The site on this Pseudomonas response regulator transcription factor poses a problem of mixed chemistry. Leucines and aromatic rings lie on its helices among lysines, arginines and a polar loop, so a binder has to cover greasy surface without leaving the neighboring charges and backbone groups short of partners. The binder here is a nanobody.

The target, possibly one domain of the full protein: MKKNNKDLTKREHEVLQLLLQGETNKRIALMLGISDFTVREYVSSILRKKGANSRWKLFTEKLNKP

The starting nanobody: QVQLQESGGGLVQPGGSLRLSCAASGDLSGIGIMGWYRQAPGHQRELVAVKFSRQDPAYTESVKGRFTISRDNARKMVYLQMNSLKPEDTAVYYCNALRAIITPGSEEYYVYWGQGTQVTVSS

The two are predicted to dock like this:
């Protein structure tokens, strides 16, 4: 049973912060001491939980709000 | 607090070029995403280009290959080079910036906008 499309984990929040600072997956992996593959899994989970189908959509939704 | 000021707009013939500038001032710490939007009269604002601090820029489909966004961190400037301009590019162009503060209990988003610069493409 998949759960919590709305709630990010602590680690997912750390990844989200770095994504919103404009960091690449490779850079995030280095900063957090994990693999590129693991970062991609976190990003995928974040996008799913935020209802976004891409980083582009996630950023445009946040940038387009007052 | 962040302040943004656009410049470089004007009137140009189809096929021409313009370079827009966005001067940023204030506390830019934590600002890793900046962009250009445009709004034509009677239309909603649309995203044109996004510059990330460490990633390749991204563009809306209608401007790919014609527009280039770049950033000069030393001068606190973001640029939009617009080539092969078409009448449908006519709009007010706005620079913006995003600061996000994300913790396990809070997601705070701050968006800063400039005043805009007019680009008019007509024969």
């Amino acid at each position: 049973m998949k759960k919590n499309n709305k709630d990010l984990t602590k680690r997912e929040h750390e990844v989200l912060q770095l994504l919103l600072q404009g960091e690449t997956n490779k850079r995030i992996a280095l900063m957090l001491g994990i693999s590129d593959f693991t970062v991609r899994e976190y990003v995928s989970s974040i996008l799913r939980k935020k209802g976004a189908n891409s980083r582009w959509k996630l950023f445009t939704e946040k940038l387009n709000k007052p | 607090q962040v302040q943004l000021q656009e410049s470089g707009g004007g009137l140009v013939q189809p096929g021409g070029s313009l370079r827009l500038s966005c001067a940023a001032s204030g506390d830019l710490s934590g600002i890793g995403i900046m962009g250009w939007y445009r709004q034509a009269p009677g239309h909603q604002r649309e995203l044109v280009a996004v510059k990330f601090s460490r990633q390749d820029p991204a563009y809306t489909e209608s401007v790919k290959g014609r527009f280039t966004i770049s950033r000069d961190n030393a001068r606190k400037m973001v640029y939009l080079q617009m080539n092969s301009l078409k009448p449908e590019d006519t709009a007010v162009y706005y620079c913006n910036a995003l600061r996000a503060i994300i913790t396990p209990g809070s997601e705070e988003y701050y968006v800063y906008w400039g005043q805009g610069t007019q680009v008019t493409v007509s024969s």

Numbering runs sequentially along each chain and follows no antibody scheme. All the structures and binding outcomes here come from computation, and none has been measured.

At the outset, the nanobody's CDR2 lies against the target's Gln21–Thr24 stretch and Trp56. CDR3 reaches from target His13, Gln17 and Leu20 to Lys62 and Leu63, while framework Tyr37 and Leu47 add further packing. Each design is compared with the template, the best sequence up to that point. Mutated residues always belong to the nanobody.

The first design has proline in place of Gly30 in CDR1 and histidine in place of Arg54 in CDR2. Gly30 only grazes target Gln21. Arg54 makes a backbone hydrogen bond to target Gly22 and a salt bridge to Glu23, but lies against the like-charged Arg27. The pair is predicted to be harmless, and the template stays. The new residues cannot be placed reliably, so it is only a guess that losing the salt bridge and relieving the repulsion cancel out.

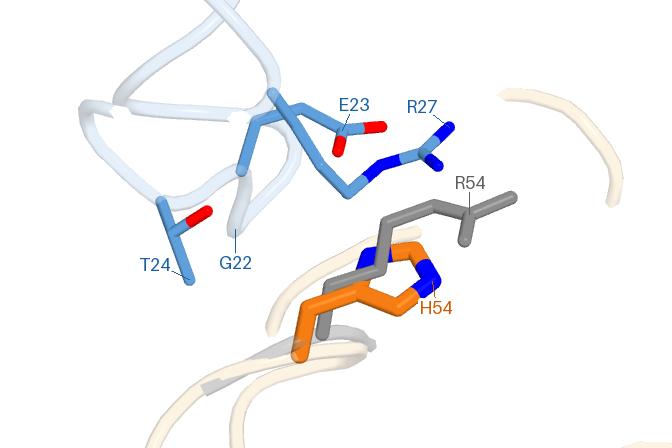
Histidine (orange) in place of Arg54 (gray), with target Gly22, Glu23, Thr24 and Arg27 in blue. Throughout, dashed lines are the polar contacts of just the one model drawn; a bond that most other predictions lack is treated as absent in the text.

Next come isoleucine in place of Val50 and tyrosine in place of Ala58, two CDR2 positions that rest on target Trp56. Predicted affinity increases, and this design becomes the template. Tyr58 stays on Trp56 while Ile50 reaches target Leu63, and the nanobody's Ile33 and Leu98 pick up contacts with Gly22 and Lys62, respectively. Larger side chains probably cover this hydrophobic surface more fully, though the credit cannot be divided between them.

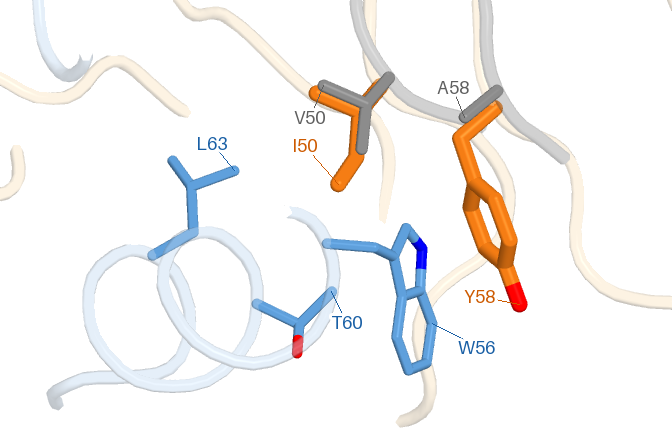
Isoleucine in place of Val50 and tyrosine in place of Ala58, with target Trp56, Thr60 and Leu63.

Lysine in place of Ser53 removes a small CDR2 residue that hydrogen-bonds to the backbone of target Gln21 and Gly22. The design ranks about level with the template and is not kept. Lys53 leans on Gly22 and forms a salt bridge with Glu23, and framework Arg45 finds the backbone of target Asn64. The new interactions seem at best to repay the lost hydrogen bonds.

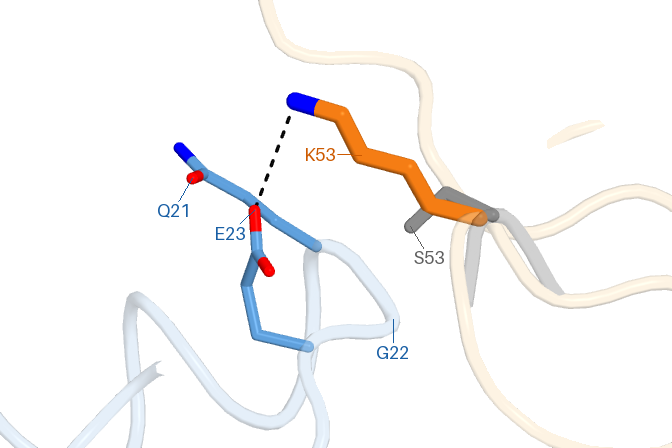
Lysine in place of Ser53, with target Gln21, Gly22 and Glu23.

In CDR3, Leu98 sits against target Lys62 and Leu63. Proline in place of Leu98 brings a large predicted loss, with no dependable model of the new contacts. Proline has less reach and no backbone NH, so it may both give up packing and distort the base of the loop.

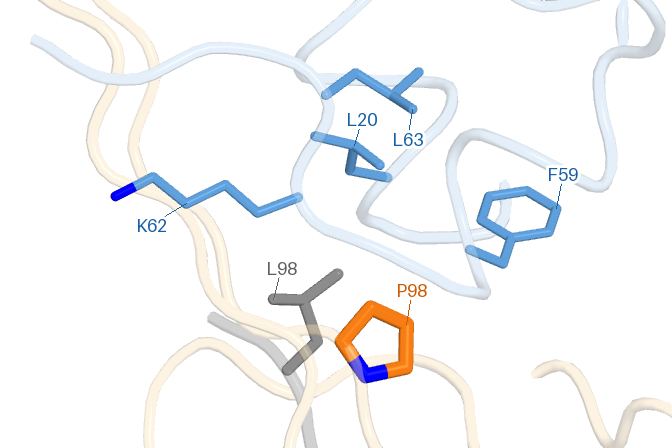
Proline in place of Leu98, with target Leu20, Phe59, Lys62 and Leu63.

Threonine in place of Ala100 alters a CDR3 residue that touches target Leu20 and hydrogen-bonds through its backbone to Gln17. This design ranks worse. Its geometry is uncertain, but a branched, polar side chain may fit poorly where the main chain comes so close to the target.

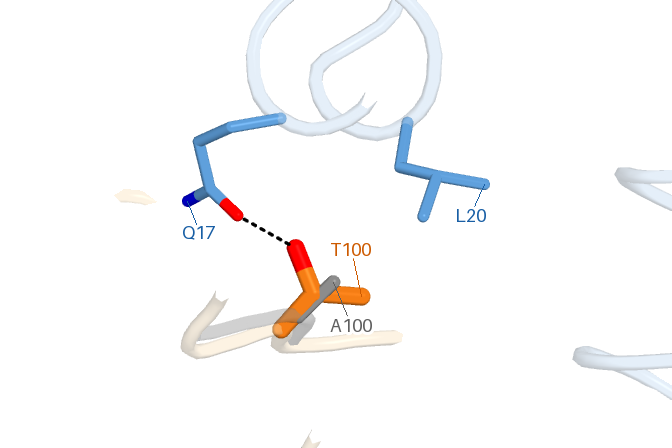
Threonine in place of Ala100, with target Gln17 and Leu20.

Back in CDR2, Phe52 lies on target Phe59. Tyrosine in place of Phe52 is predicted to be harmful. No trustworthy arrangement emerges, although the only chemical difference is a hydroxyl, which suggests little room here for extra bulk or for a polar tip.

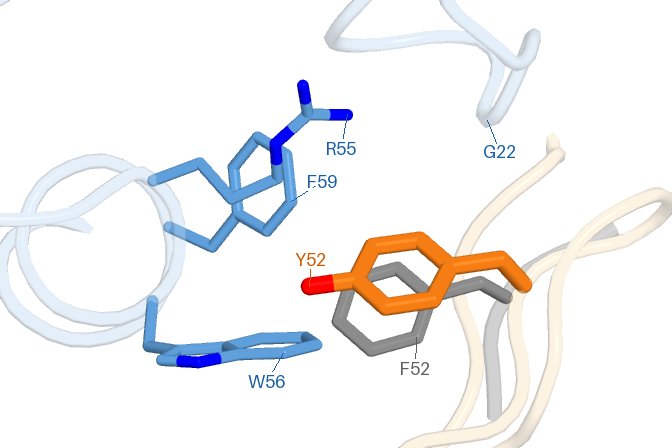
Tyrosine in place of Phe52, with target Gly22, Arg55, Trp56 and Phe59.

Another design combines tyrosine in place of Phe52 with arginine in place of Tyr109, a CDR3 residue lying across target Leu20 and Lys62. Predicted affinity decreases, and neither new side chain is placed with certainty. Arginine would bring positive charge toward a lysine, but Tyr52 is unfavorable by itself, so the loss cannot be pinned on Arg109.

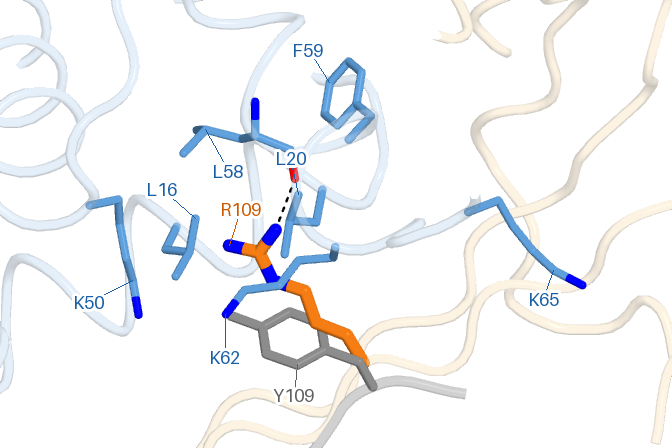
Arginine in place of Tyr109, with target residues including Leu20, Lys50, Lys62 and Lys65.

Leucine in place of Tyr109, as a single mutation, takes the same ring away from target Leu20 and Lys62. It is predicted to diminish binding sharply, and the contacts are unresolved. One reading is that leucine gives up the ring's broad surface while offering nothing polar to the nearby lysines.

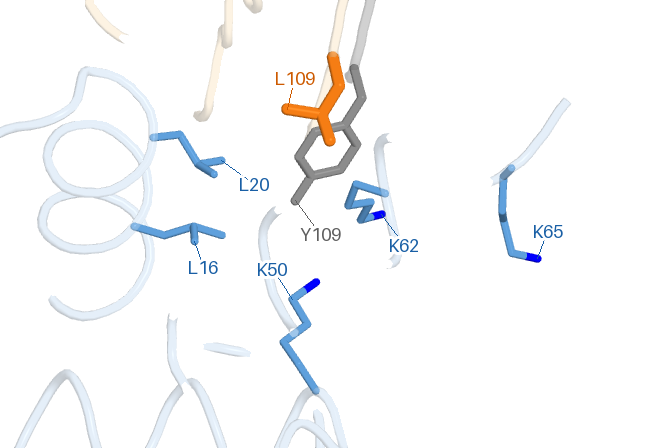
Leucine in place of Tyr109, with target Leu16, Leu20, Lys50, Lys62 and Lys65.

Gly32 in CDR1 just brushes target Gln21 and Gly22. With arginine in place of Gly32, the design ranks far worse and gives no reliable picture of the interface. So slight a contact does little to explain this; perhaps there is no space for a long side chain, or the loop needs glycine's conformational freedom.

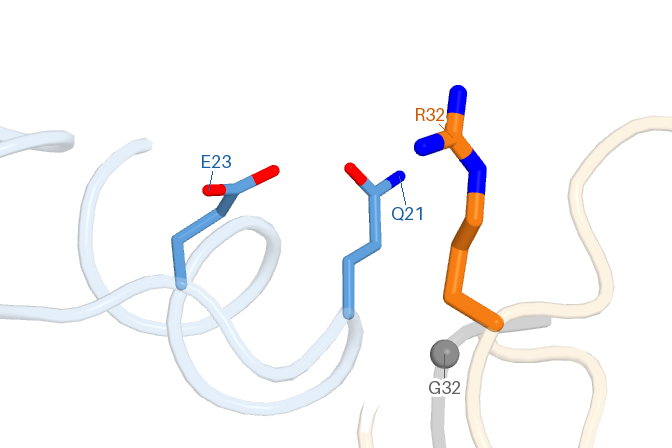
Arginine in place of Gly32, with target Gln21 and Glu23.

The next design carries lysine in place of Arg54 and valine in place of Glu107. Arg54 pairs with target Glu23 beside Arg27, while Glu107 in CDR3 hydrogen-bonds to target His13 and forms a salt bridge with Lys50. The result is a large predicted loss, without a settled structure. Lysine preserves its position's charge, whereas valine can make neither of the glutamate's polar interactions. That makes Val107 the likelier cause, though it is not tested alone.

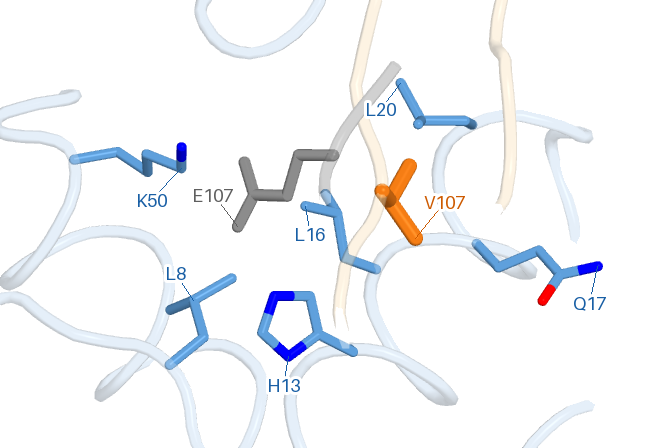
Valine in place of Glu107, with target residues including His13, Leu16 and Lys50.

Glutamate in place of Tyr109 again removes the ring from target Leu20 and Lys62. This mutation is predicted to be helpful, and the design becomes the template. Glu109 lies along Lys62 and forms salt bridges with both Lys62 and Lys65. Elsewhere, the nanobody's Gly30 and Arg45 gain hydrogen bonds to Gln21 and Asn64, respectively, while Leu98 slips off Lys62 and Leu63. Charge pairing apparently outweighs the lost packing, a compensation that neither leucine nor arginine could offer.

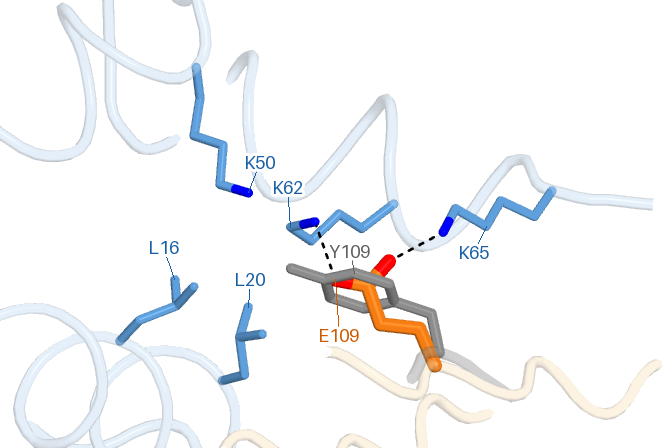
Glutamate in place of Tyr109, with target Leu16, Leu20, Lys50, Lys62 and Lys65.

Arginine in place of Gln55 is then paired with leucine in place of Glu107. Gln55 in CDR2 hydrogen-bonds to the backbone of target Gly22 and Glu23 and touches Thr24; Glu107 still holds His13 and Lys50. Predicted affinity decreases steeply, and the new contacts cannot be trusted. Once more a hydrophobic residue displaces the glutamate, but the added arginine could also disrupt the loop hydrogen bonds or repel the target's own Arg55. Either mutation could be responsible.

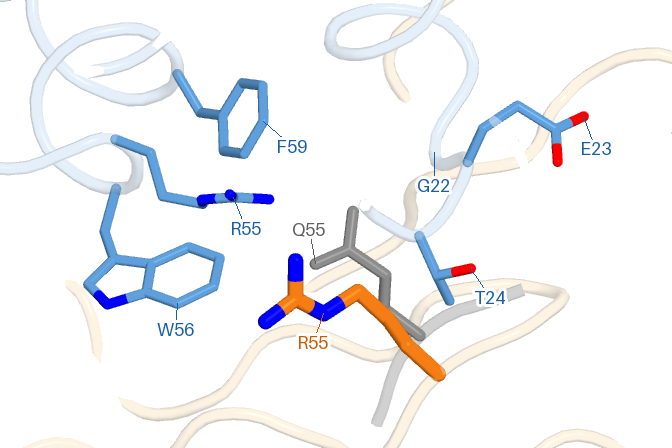
Arginine in place of Gln55, with target residues including Gly22, Glu23, Thr24 and Arg55.

Lysine in place of Ser53 returns, now on the template containing Glu109, where the serine still bonds to the backbone of target Gln21 and Gly22. This time the design ranks worse. Lys53 again touches Gly22 and pairs with Glu23, and the nanobody's Val111 gains a contact with Lys65. The contacts do not explain why the two backgrounds differ, but in neither does the salt bridge appear to improve on serine's hydrogen bonds.

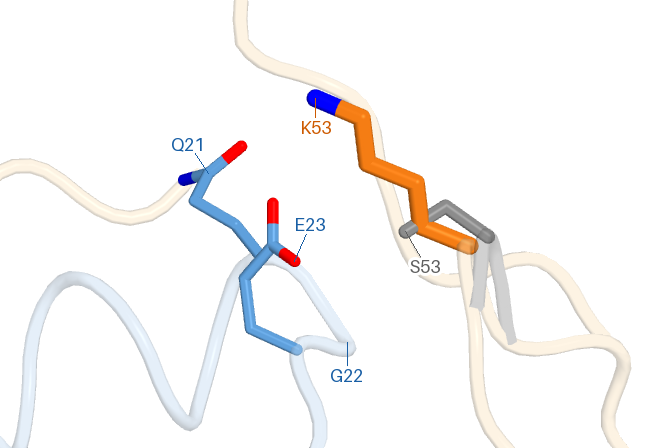
Lysine in place of Ser53 on the Glu109 template, with target Gln21, Gly22 and Glu23.

Alanine in place of Phe52 removes a ring that, in this template, contacts target Gly22, Trp56 and Phe59. The mutation is predicted to boost binding greatly and is carried into the template. Ala52 touches only Trp56, but the nanobody's Ile50 now packs against Trp56 and Thr60, and its Gln55 hydrogen-bonds to target Arg55. A few contacts from nanobody Arg45, Leu98 and Pro104 drop away. The ring may have been propping the surfaces apart, so that trimming it lets its neighbors settle in. That would also fit the poor showing of the larger tyrosine.

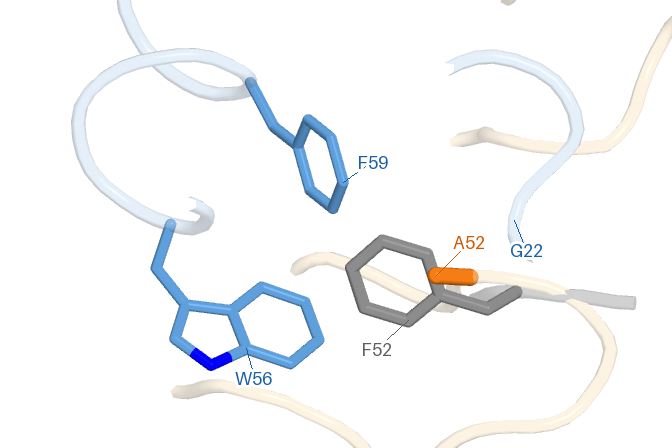
Alanine in place of Phe52, with target Gly22, Trp56 and Phe59.

Isoleucine in place of Val111 adds one carbon to a CDR3 residue resting on target Leu63. The predicted loss is large. Ile111 keeps that contact and the nanobody's Pro104 regains target Lys10, but framework Trp113 loses its hydrogen bond to the backbone of Lys65. The extra bulk may nudge this edge of the interface out of position, although such modest changes hardly account for the size of the effect.

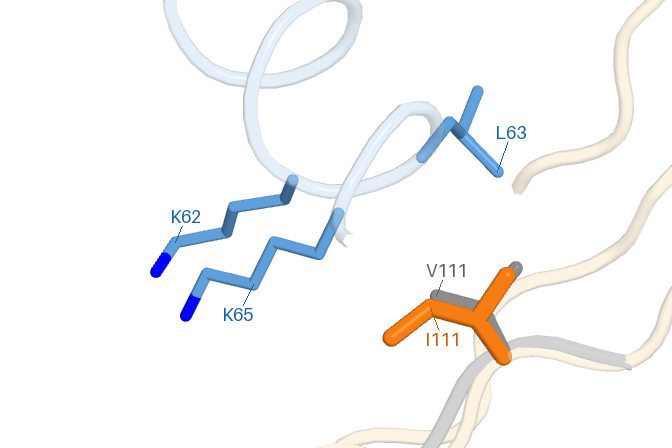
Isoleucine in place of Val111, with target Lys62, Leu63 and Lys65.

Phenylalanine in place of Ala52 comes together with phenylalanine in place of Pro104. Ala52 touches target Trp56, and Pro104 in CDR3 only skims Lys10 and His13. The design ranks far worse. Phe104 packs against target Thr9 and Lys10, and Phe52 recovers Gly22 and Phe59, but the nanobody's Ile50 loses Trp56, Phe59 and Thr60. This fits the idea that a ring at position 52 obstructs its neighbor, while leaving the separate effect of Phe104 unknown.

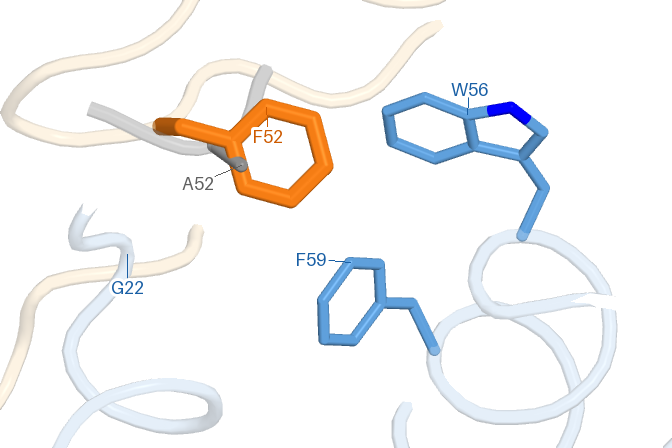
Phenylalanine in place of Ala52, with target Gly22, Trp56 and Phe59.

The best design overall therefore carries Ile50, Ala52, Tyr58 and Glu109. It ranks far better than the starting nanobody, and its interface is modelled with confidence.

Its sequence: QVQLQESGGGLVQPGGSLRLSCAASGDLSGIGIMGWYRQAPGHQRELVAIKASRQDPYYTESVKGRFTISRDNARKMVYLQMNSLKPEDTAVYYCNALRAIITPGSEEEYVYWGQGTQVTVSS

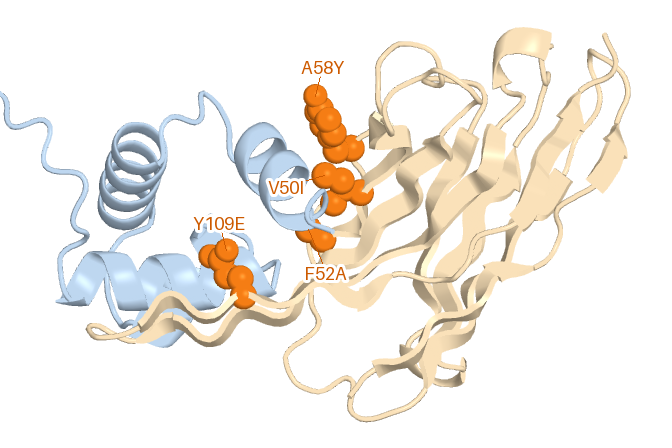
The final complex, with the target pale blue, the nanobody pale orange and the side chains that differ from the start as orange spheres.

On the target's hydrophobic surface of Trp56, Phe59 and Leu63, the predictions favor well-fitted packing: isoleucine at nanobody position 50 together with tyrosine at 58, and a small residue at 52. Nanobody Ile33 and Ile102 cover target Leu20 throughout, though neither is varied. For the basic side of the site, the predictions favor glutamate at 109, facing Lys62 and Lys65. They also support keeping Glu107 against His13 and Lys50, with the caution that it is only ever changed alongside another residue. Along the target's Gln21–Thr24 stretch, the favored design retains the hydrogen bonds of Ser53, Arg54 and Gln55.

The predictions weigh against an aromatic ring at nanobody position 52, proline at 98, leucine at 109 and enlarging Gly32, Ala100 or Val111, and they show no benefit from lysine at 53. Overall, they favor a binder that brings acidic groups to the target's lysines and stays compact wherever the two proteins approach closely.